# Shaping a nanobody against a four-helix bundle

Burying a charged side chain is costly unless it finds a polar partner, while an oily one gains from being covered. A binder faces both demands on this target, a PA2169 family four-helix-bundle protein from a Gammaproteobacteria bacterium, whose site mixes acidic and basic residues with leucines and valines. All structures and binding outcomes here come from prediction, with nothing measured.

Target sequence: MLLNDAQIALNDVLVNIKDAADHYDDAAGMLEPDATAALFRELAQQRRDIADELESHIRNLGGLPRNADGDRETVARLLARLKATLSADKRIELLTEREHVEGGIDTMIATALRQDLPADTRDYLQQVRADIEIARQRLAEAKTLPS

Starting nanobody: EVQLVESGGGLVQPGGSLRLSCAASGRTSGIFGMAWFRQAPGQEREFVAGINWDGSIILYADSVRGRFTNSRDNSKNTLYLQMNSLRAEDTAVYYCAANPLFSFSFLSSEDAFGYWGQGTLVTVSS

Modelled complex:
Amino acid sequence: MLLNDAQIALNDVLVNIKDAADHYDDAAGMLEPDATAALFRELAQQRRDIADELESHIRNLGGLPRNADGDRETVARLLARLKATLSADKRIELLTEREHVEGGIDTMIATALRQDLPADTRDYLQQVRADIEIARQRLAEAKTLPS
Amino acid sequence: EVQLVESGGGLVQPGGSLRLSCAASGRTSGIFGMAWFRQAPGQEREFVAGINWDGSIILYADSVRGRFTNSRDNSKNTLYLQMNSLRAEDTAVYYCAANPLFSFSFLSSEDAFGYWGQGTLVTVSS
Repeated sequence: MLLNDAQIALNDVLVNIKDAADHYDDAAGMLEPDATAALFRELAQQRRDIADELESHIRNLGGLPRNADGDRETVARLLARLKATLSADKRIELLTEREHVEGGIDTMIATALRQDLPADTRDYLQQVRADIEIARQRLAEAKTLPS
Repeated sequence: EVQLVESGGGLVQPGGSLRLSCAASGRTSGIFGMAWFRQAPGQEREFVAGINWDGSIILYADSVRGRFTNSRDNSKNTLYLQMNSLRAEDTAVYYCAANPLFSFSFLSSEDAFGYWGQGTLVTVSS
């Protein structure tokens, strides 16, 4: 069965949210256990919760939710290599990376909102955009705190 | 898996221009960042230019800033490097690289890239 444009757009958002959850946990694992690592793990769980809800919306449209496309084997090799070779404080770079990724997901949601979507799905996507803005604010604030 | 294929290399005189292309295929939705690296004979591979998936972040090595322009055509999954004002020092094999993890951070570190093309030779000679 071919997915319509709305289902494809929602699945693109879903896959990126699932990837973001994994990558928040990856980023936390690169840091010492601290407030930044705890923030990353909290945001990872929030992204998993968003993914679970979005899966329901996709199913209600008659679609099949997709899994994350991430190459976890390659990612695991890269993380091990970076952790072994980096000597500088990674905290600011990881916070900036996560801010940027949140912005990218927001852009993908804006694209999905141009599709013909049920009202409850449209409302939920707007809620996710608000949650993204809060996450970006928390990430930016974390950059200004002493490590 | 991701496959990267570079093209556009060749012989050019100092002051000349070339445009390199890197076509990505396969699991391209998992690519977050792309970059060009280069390796001259007997030297370590060095960063040239990086770009994130939506093109909003573009990074250049100091040695090429102002002369090279990195860009990306998302509709074709293709990365471009426009090289102007070429110098003998730009002679190298140019590699396209992609990573599945970072869209902004570590784009200048070859350790962050899990996918590599086979390279295209650029020779700048009078």

Numbering is sequential along each chain, with no antibody scheme applied. Each variant is compared with the parent sequence, the best design so far. Mutations are always in the binder.

## CDR3 and nearby loop positions

What happens with D54E in CDR2 and F102N in CDR3? The variant scores far below the parent sequence, with no reliable placement on the target. Binder D54 has no lasting contact, whereas F102 rests against target L82, L94 and E97. Losing that ring may matter, but the mutations are not tested separately.

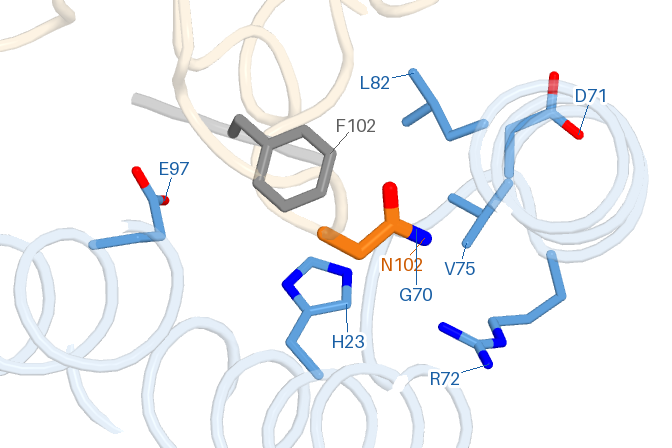
F102N overlaid on the earlier pose near target H23, L82 and E97, with the old side chain gray, the new one orange and target residues blue. Here and below, any dashes link polar atoms that lie close in one sampled model; the text goes by what most predictions agree on, which may be fewer bonds.

How do I57L in CDR2 and Y115H in CDR3 fare? They are expected to reduce affinity sharply, and the docking becomes uncertain. Binder I57 only grazes target H100, but Y115 hydrogen-bonds to target D71 and lies against T74. The shorter histidine may not span that distance.

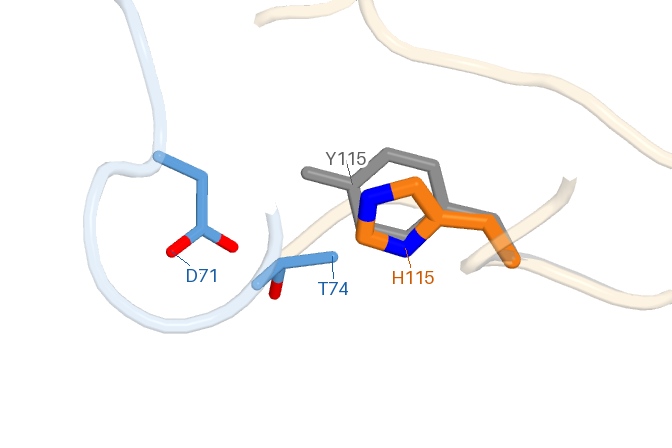
Y115H overlaid on the earlier pose, with target D71 and T74.

What about W53F in CDR2 with F104H in CDR3? This pair scores far lower and yields no dependable complex. Binder W53 has no regular partner. F104 covers target T96 and H100 while its backbone bonds to E97, and a smaller, more polar ring may cover them less well.

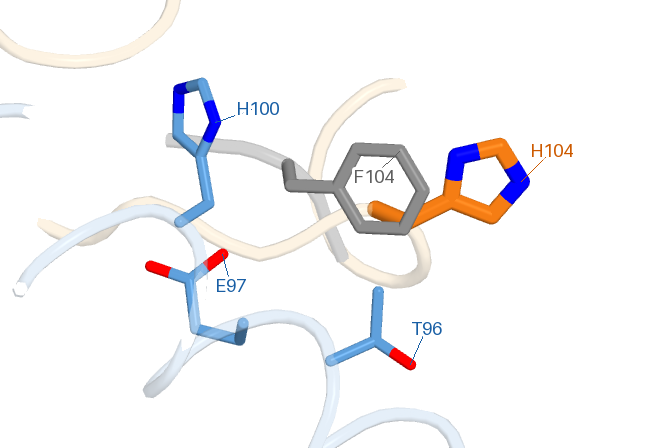
F104H overlaid on the earlier pose, with target T96, E97 and H100.

What follows from L101R and F106Y, both in CDR3? A large drop in affinity is expected, and the binder's position is unresolved. In the parent sequence, L101 meets target H23 and L79, and F106 meets target L86 and E93. Adding a charge and a hydroxyl near leucines plausibly makes burial costlier.

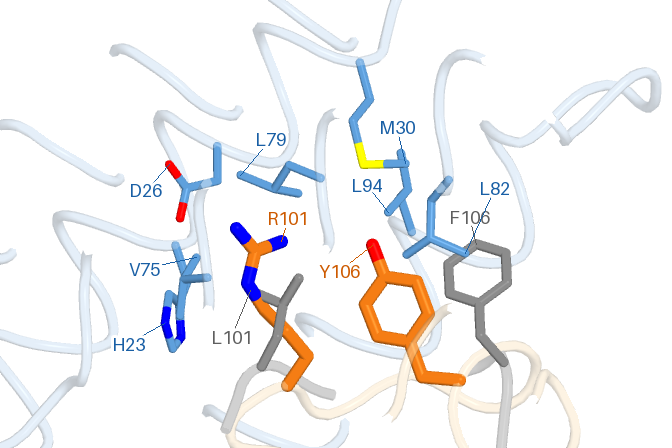
L101R and F106Y overlaid on the earlier pose, with target residues including H23, L79 and L82.

How does CDR3 respond to F102Y with F113L? The variant falls far below the parent sequence, without a trustworthy pose. Tyrosine would bring a hydroxyl toward target L82 and L94, while leucine replaces a ring that just brushes target L78 and R81. Either could be responsible.

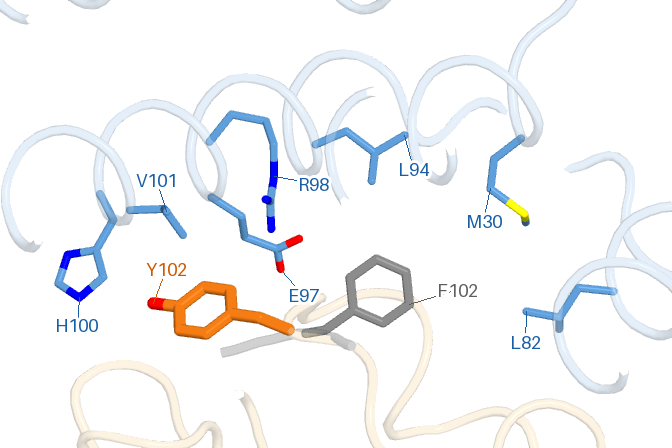
F102Y with target residues including L82, L94 and E97.

And S105Y with F113V? These CDR3 mutations are expected to reduce affinity greatly, leaving no convincing complex. Binder S105 hydrogen-bonds to the backbone of target E93, and its own backbone bonds to E97. Tyrosine may be too bulky there, though the binder also loses its ring at 113.

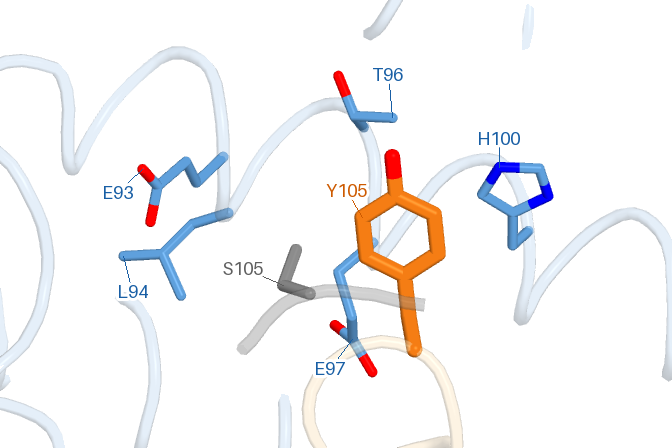
S105Y with target residues including E93, L94 and E97.

What do S105L and S109N do in the same loop? They are expected to enhance affinity, and both join the parent sequence. Binder L105 trades serine's hydrogen bonds for packing against target E93, L94 and E97, suggesting that a medium-sized nonpolar group suits this spot. N109 makes only glancing contact with target L82 and T85, where serine had no steady partner. Binder R27 also gains a salt bridge to target D19, so the benefit may be spread out.

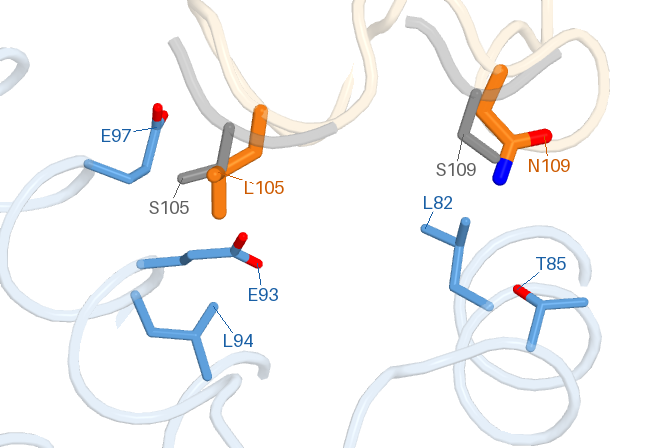
S105L and S109N with target L82, T85, E93, L94 and E97.

## CDR1 and CDR3

Where does I31Y in CDR1, with L101F and L105T in CDR3, land? It scores below the parent sequence. Binder Y31 swaps a backbone bond with target N16 for bonds to the backbone of target G104 and I105. F101 extends leucine's contacts with target V75 and L79 to H23, A27 and L94. T105, however, loses target L94 and scarcely reaches E93 and E97, which may outweigh those additions.

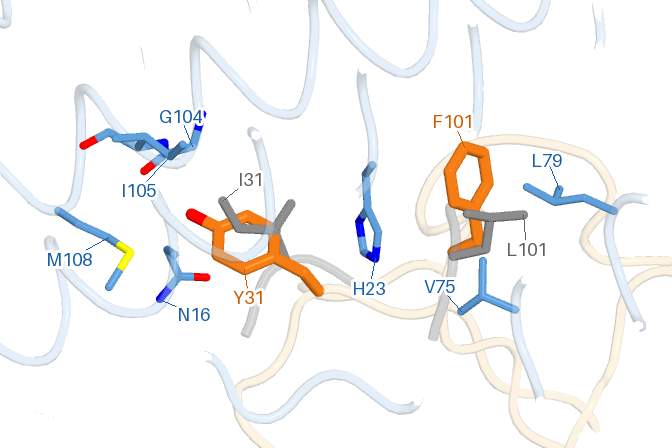
L101F and I31Y with target residues including N16, H23, V75 and L79.

What comes of T28I in CDR1 with F102Y? Affinity is expected to fall. Binder position 28 has no steady contact either way. F102 now lies against target M30, L94 and E97, but tyrosine retains only E97, perhaps because its hydroxyl fits poorly there. The salt bridge from binder R27 to target D19 also disappears.

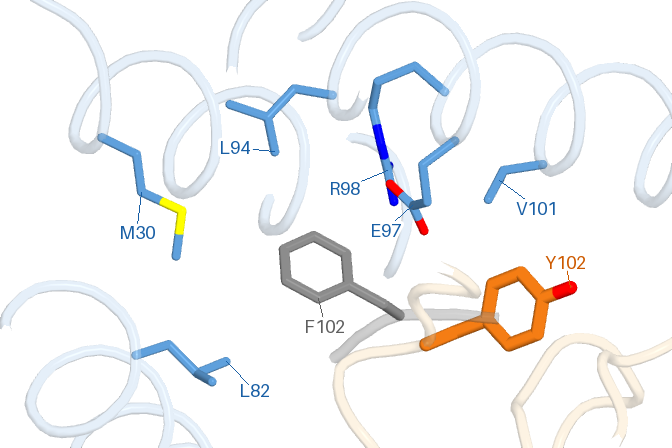
F102Y with target residues including M30, L94 and E97.

How do P100S, F104L and G114D act together in CDR3? They score far lower, and no pose can be trusted. Binder P100 sits against target L78 and bonds through its backbone to H23, F104 covers target T96, E97 and H100, and G114 skims target T74 and L78. Replacing proline and glycine could reshape the loop, while leucine lacks phenylalanine's flat face.

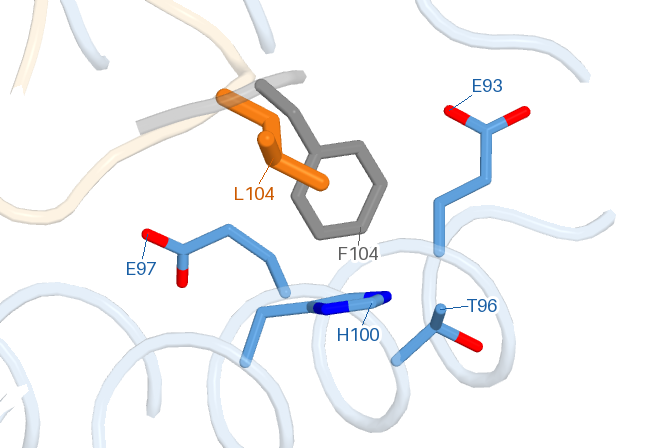
F104L with target E93, T96, E97 and H100.

What is the effect of F104W with N109L? The pair is expected to reduce affinity substantially, with the binding mode left uncertain. Binder N109 is marginal, hardly meeting target L82 and T85. Suspicion therefore falls on tryptophan, which may not fit phenylalanine's place beside target T96, E97 and H100.

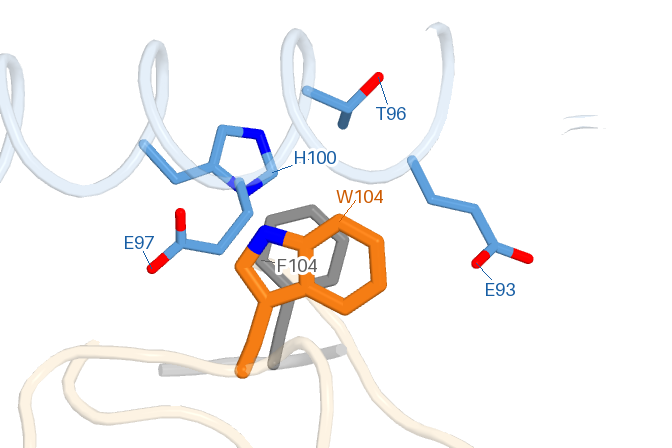
F104W with target E93, T96, E97 and H100.

What about R27L and I31Y, both in CDR1? This variant scores far below the parent sequence. Binder R27 forms salt bridges with target D19 and D69, whereas leucine finds no stable partner. Y31 keeps target M108 but loses isoleucine's contacts with N16, G104 and I105. Removing the positive charge beside these aspartates is a likely contributor.

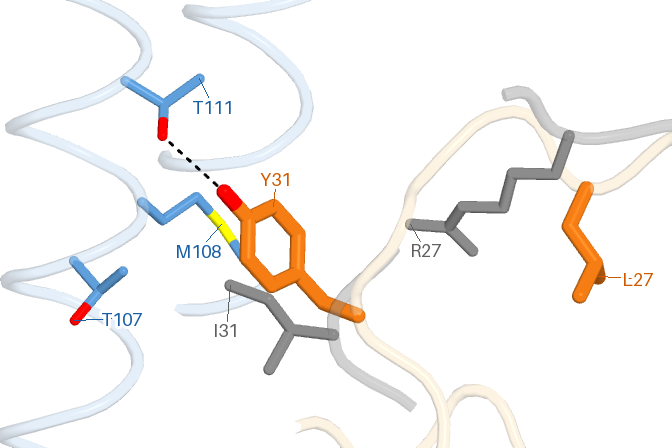
I31Y and R27L, with the old binder overlaid on the new pose, near target T107, M108 and T111.

How do S29R and G30S in CDR1 combine with F102Q? Together they are expected to enhance affinity, and all are carried forward. The pose shifts. Binder Q102 leaves phenylalanine's patch at target M30, L94 and E97 to lie against H23 and V101 and hydrogen-bond with R98. Glutamine's reach may allow bonds that the shorter asparagine cannot make.

Binder S30 meets target G70, where glycine only grazed N16. R29 replaces serine's faint contacts with a presumably unfavorable approach to target R66. Binder R27 leaves target D19 and gains contacts with G70 and D71. No single mutation can take the credit.

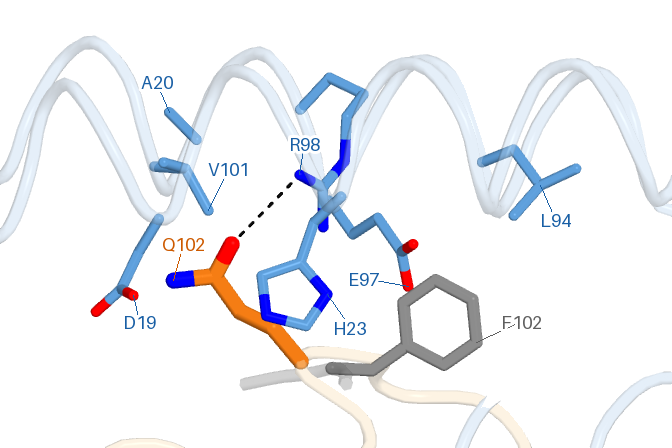
F102Q with target residues including H23, R98 and V101.

## CDR2 and the middle of CDR3

What do L101V and D111N change in CDR3? They score below the new parent sequence. Binder L101 spans target V75, L78 and L79, and the shorter valine loses L78. N111 preserves aspartate's backbone bond to target R81, though without the complementary charge. Either loss could contribute.

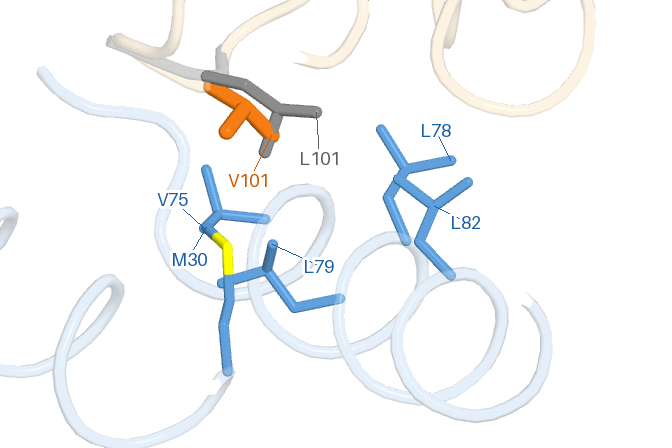
L101V with target residues including V75, L78 and L79.

How does L101V fare alongside S56R in CDR2 and F106M in CDR3? A steep reduction in affinity is expected. Binder V101 holds only target V75, and M106 keeps target L82 but loses M30. R56 leans on target H100 without serine's hydrogen bond. New bonds from binder S30 and Q102 apparently cannot offset these losses.

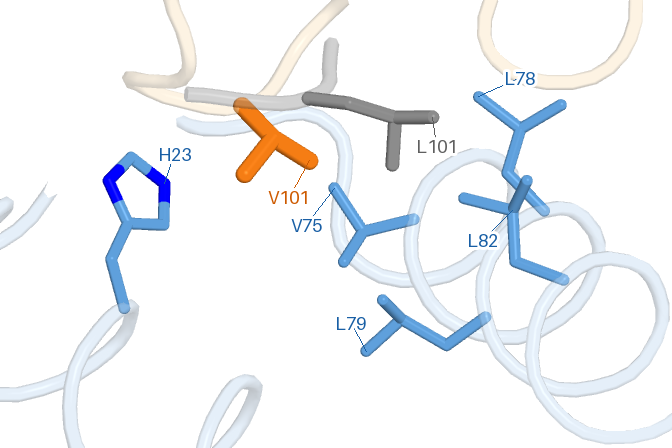
L101V with target H23, V75, L78, L79 and L82.

What happens with L101F and G114F? The variant scores far lower, and its pose moves. Binder F101 keeps target V75 and L78 but loses L79, while F114 meets target T74 where glycine just skimmed L78. Hydrogen bonds from binder R27 to target G70 and from binder D54 to target H100 vanish. The added bulk may push the binder out of register.

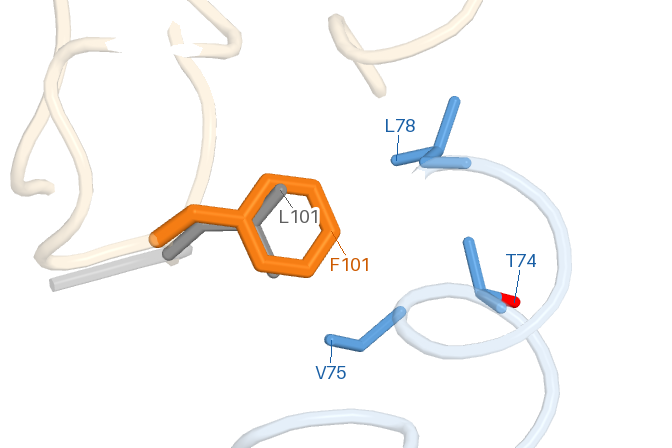
L101F, with the old binder overlaid on the new pose, near target T74, V75 and L78.

What results from S56A in CDR2 and S103T in CDR3? They are expected to enhance affinity, and both are kept. Binder T103 preserves serine's hydrogen bond to target E97, while A56 gives up its bond to target H100. The mutated residues' own contacts do not explain the gain. A snugger fit elsewhere might, as binder D54, P100 and D111 add packing on target H100, D71 and R81, respectively.

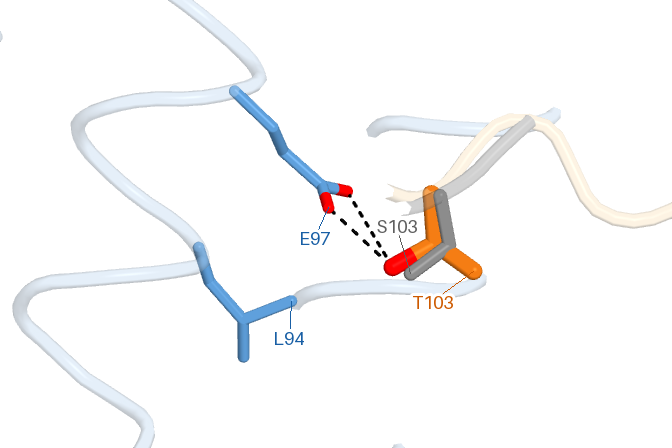
S103T with target L94 and E97.

## The whole interface

Which design leads overall? This last variant scores far above the start and has a confidently predicted interface. It carries S29R, G30S, S56A, F102Q, S103T, L105 in place of S105, and S109N.

Final nanobody: EVQLVESGGGLVQPGGSLRLSCAASGRTRSIFGMAWFRQAPGQEREFVAGINWDGAIILYADSVRGRFTNSRDNSKNTLYLQMNSLRAEDTAVYYCAANPLQTFLFLSNEDAFGYWGQGTLVTVSS

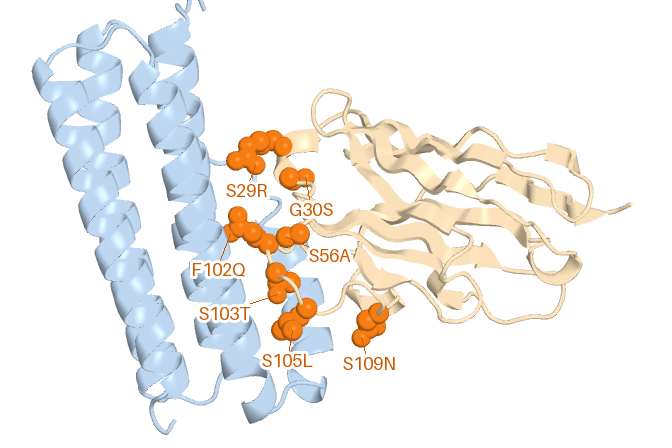
The final complex, with the target pale blue, the binder pale orange and side chains that differ from the start as orange spheres.

What does this target want from a binder? The predictions favor a nonpolar CDR3 core: P100 and L101 against the target helix bearing V75, L78 and L79, F104 over target T96 and H100, L105 beside target L94, and F106 against target M30, L82 and L86.

They also favor matched polar partners around that core. Binder R27 pairs with target D69 and D71, Q102 with target R98, and T103 with target E97. Binder D54 bonds to target H100, Y115 to target D71, and the backbone of D111 to target R81.

The predictions argue against resizing or charging binder L101, replacing F104 or F106, placing tyrosine at 102 or 105, and removing the charge at 27. Because every variant combines mutations, these preferences for individual positions remain inferences.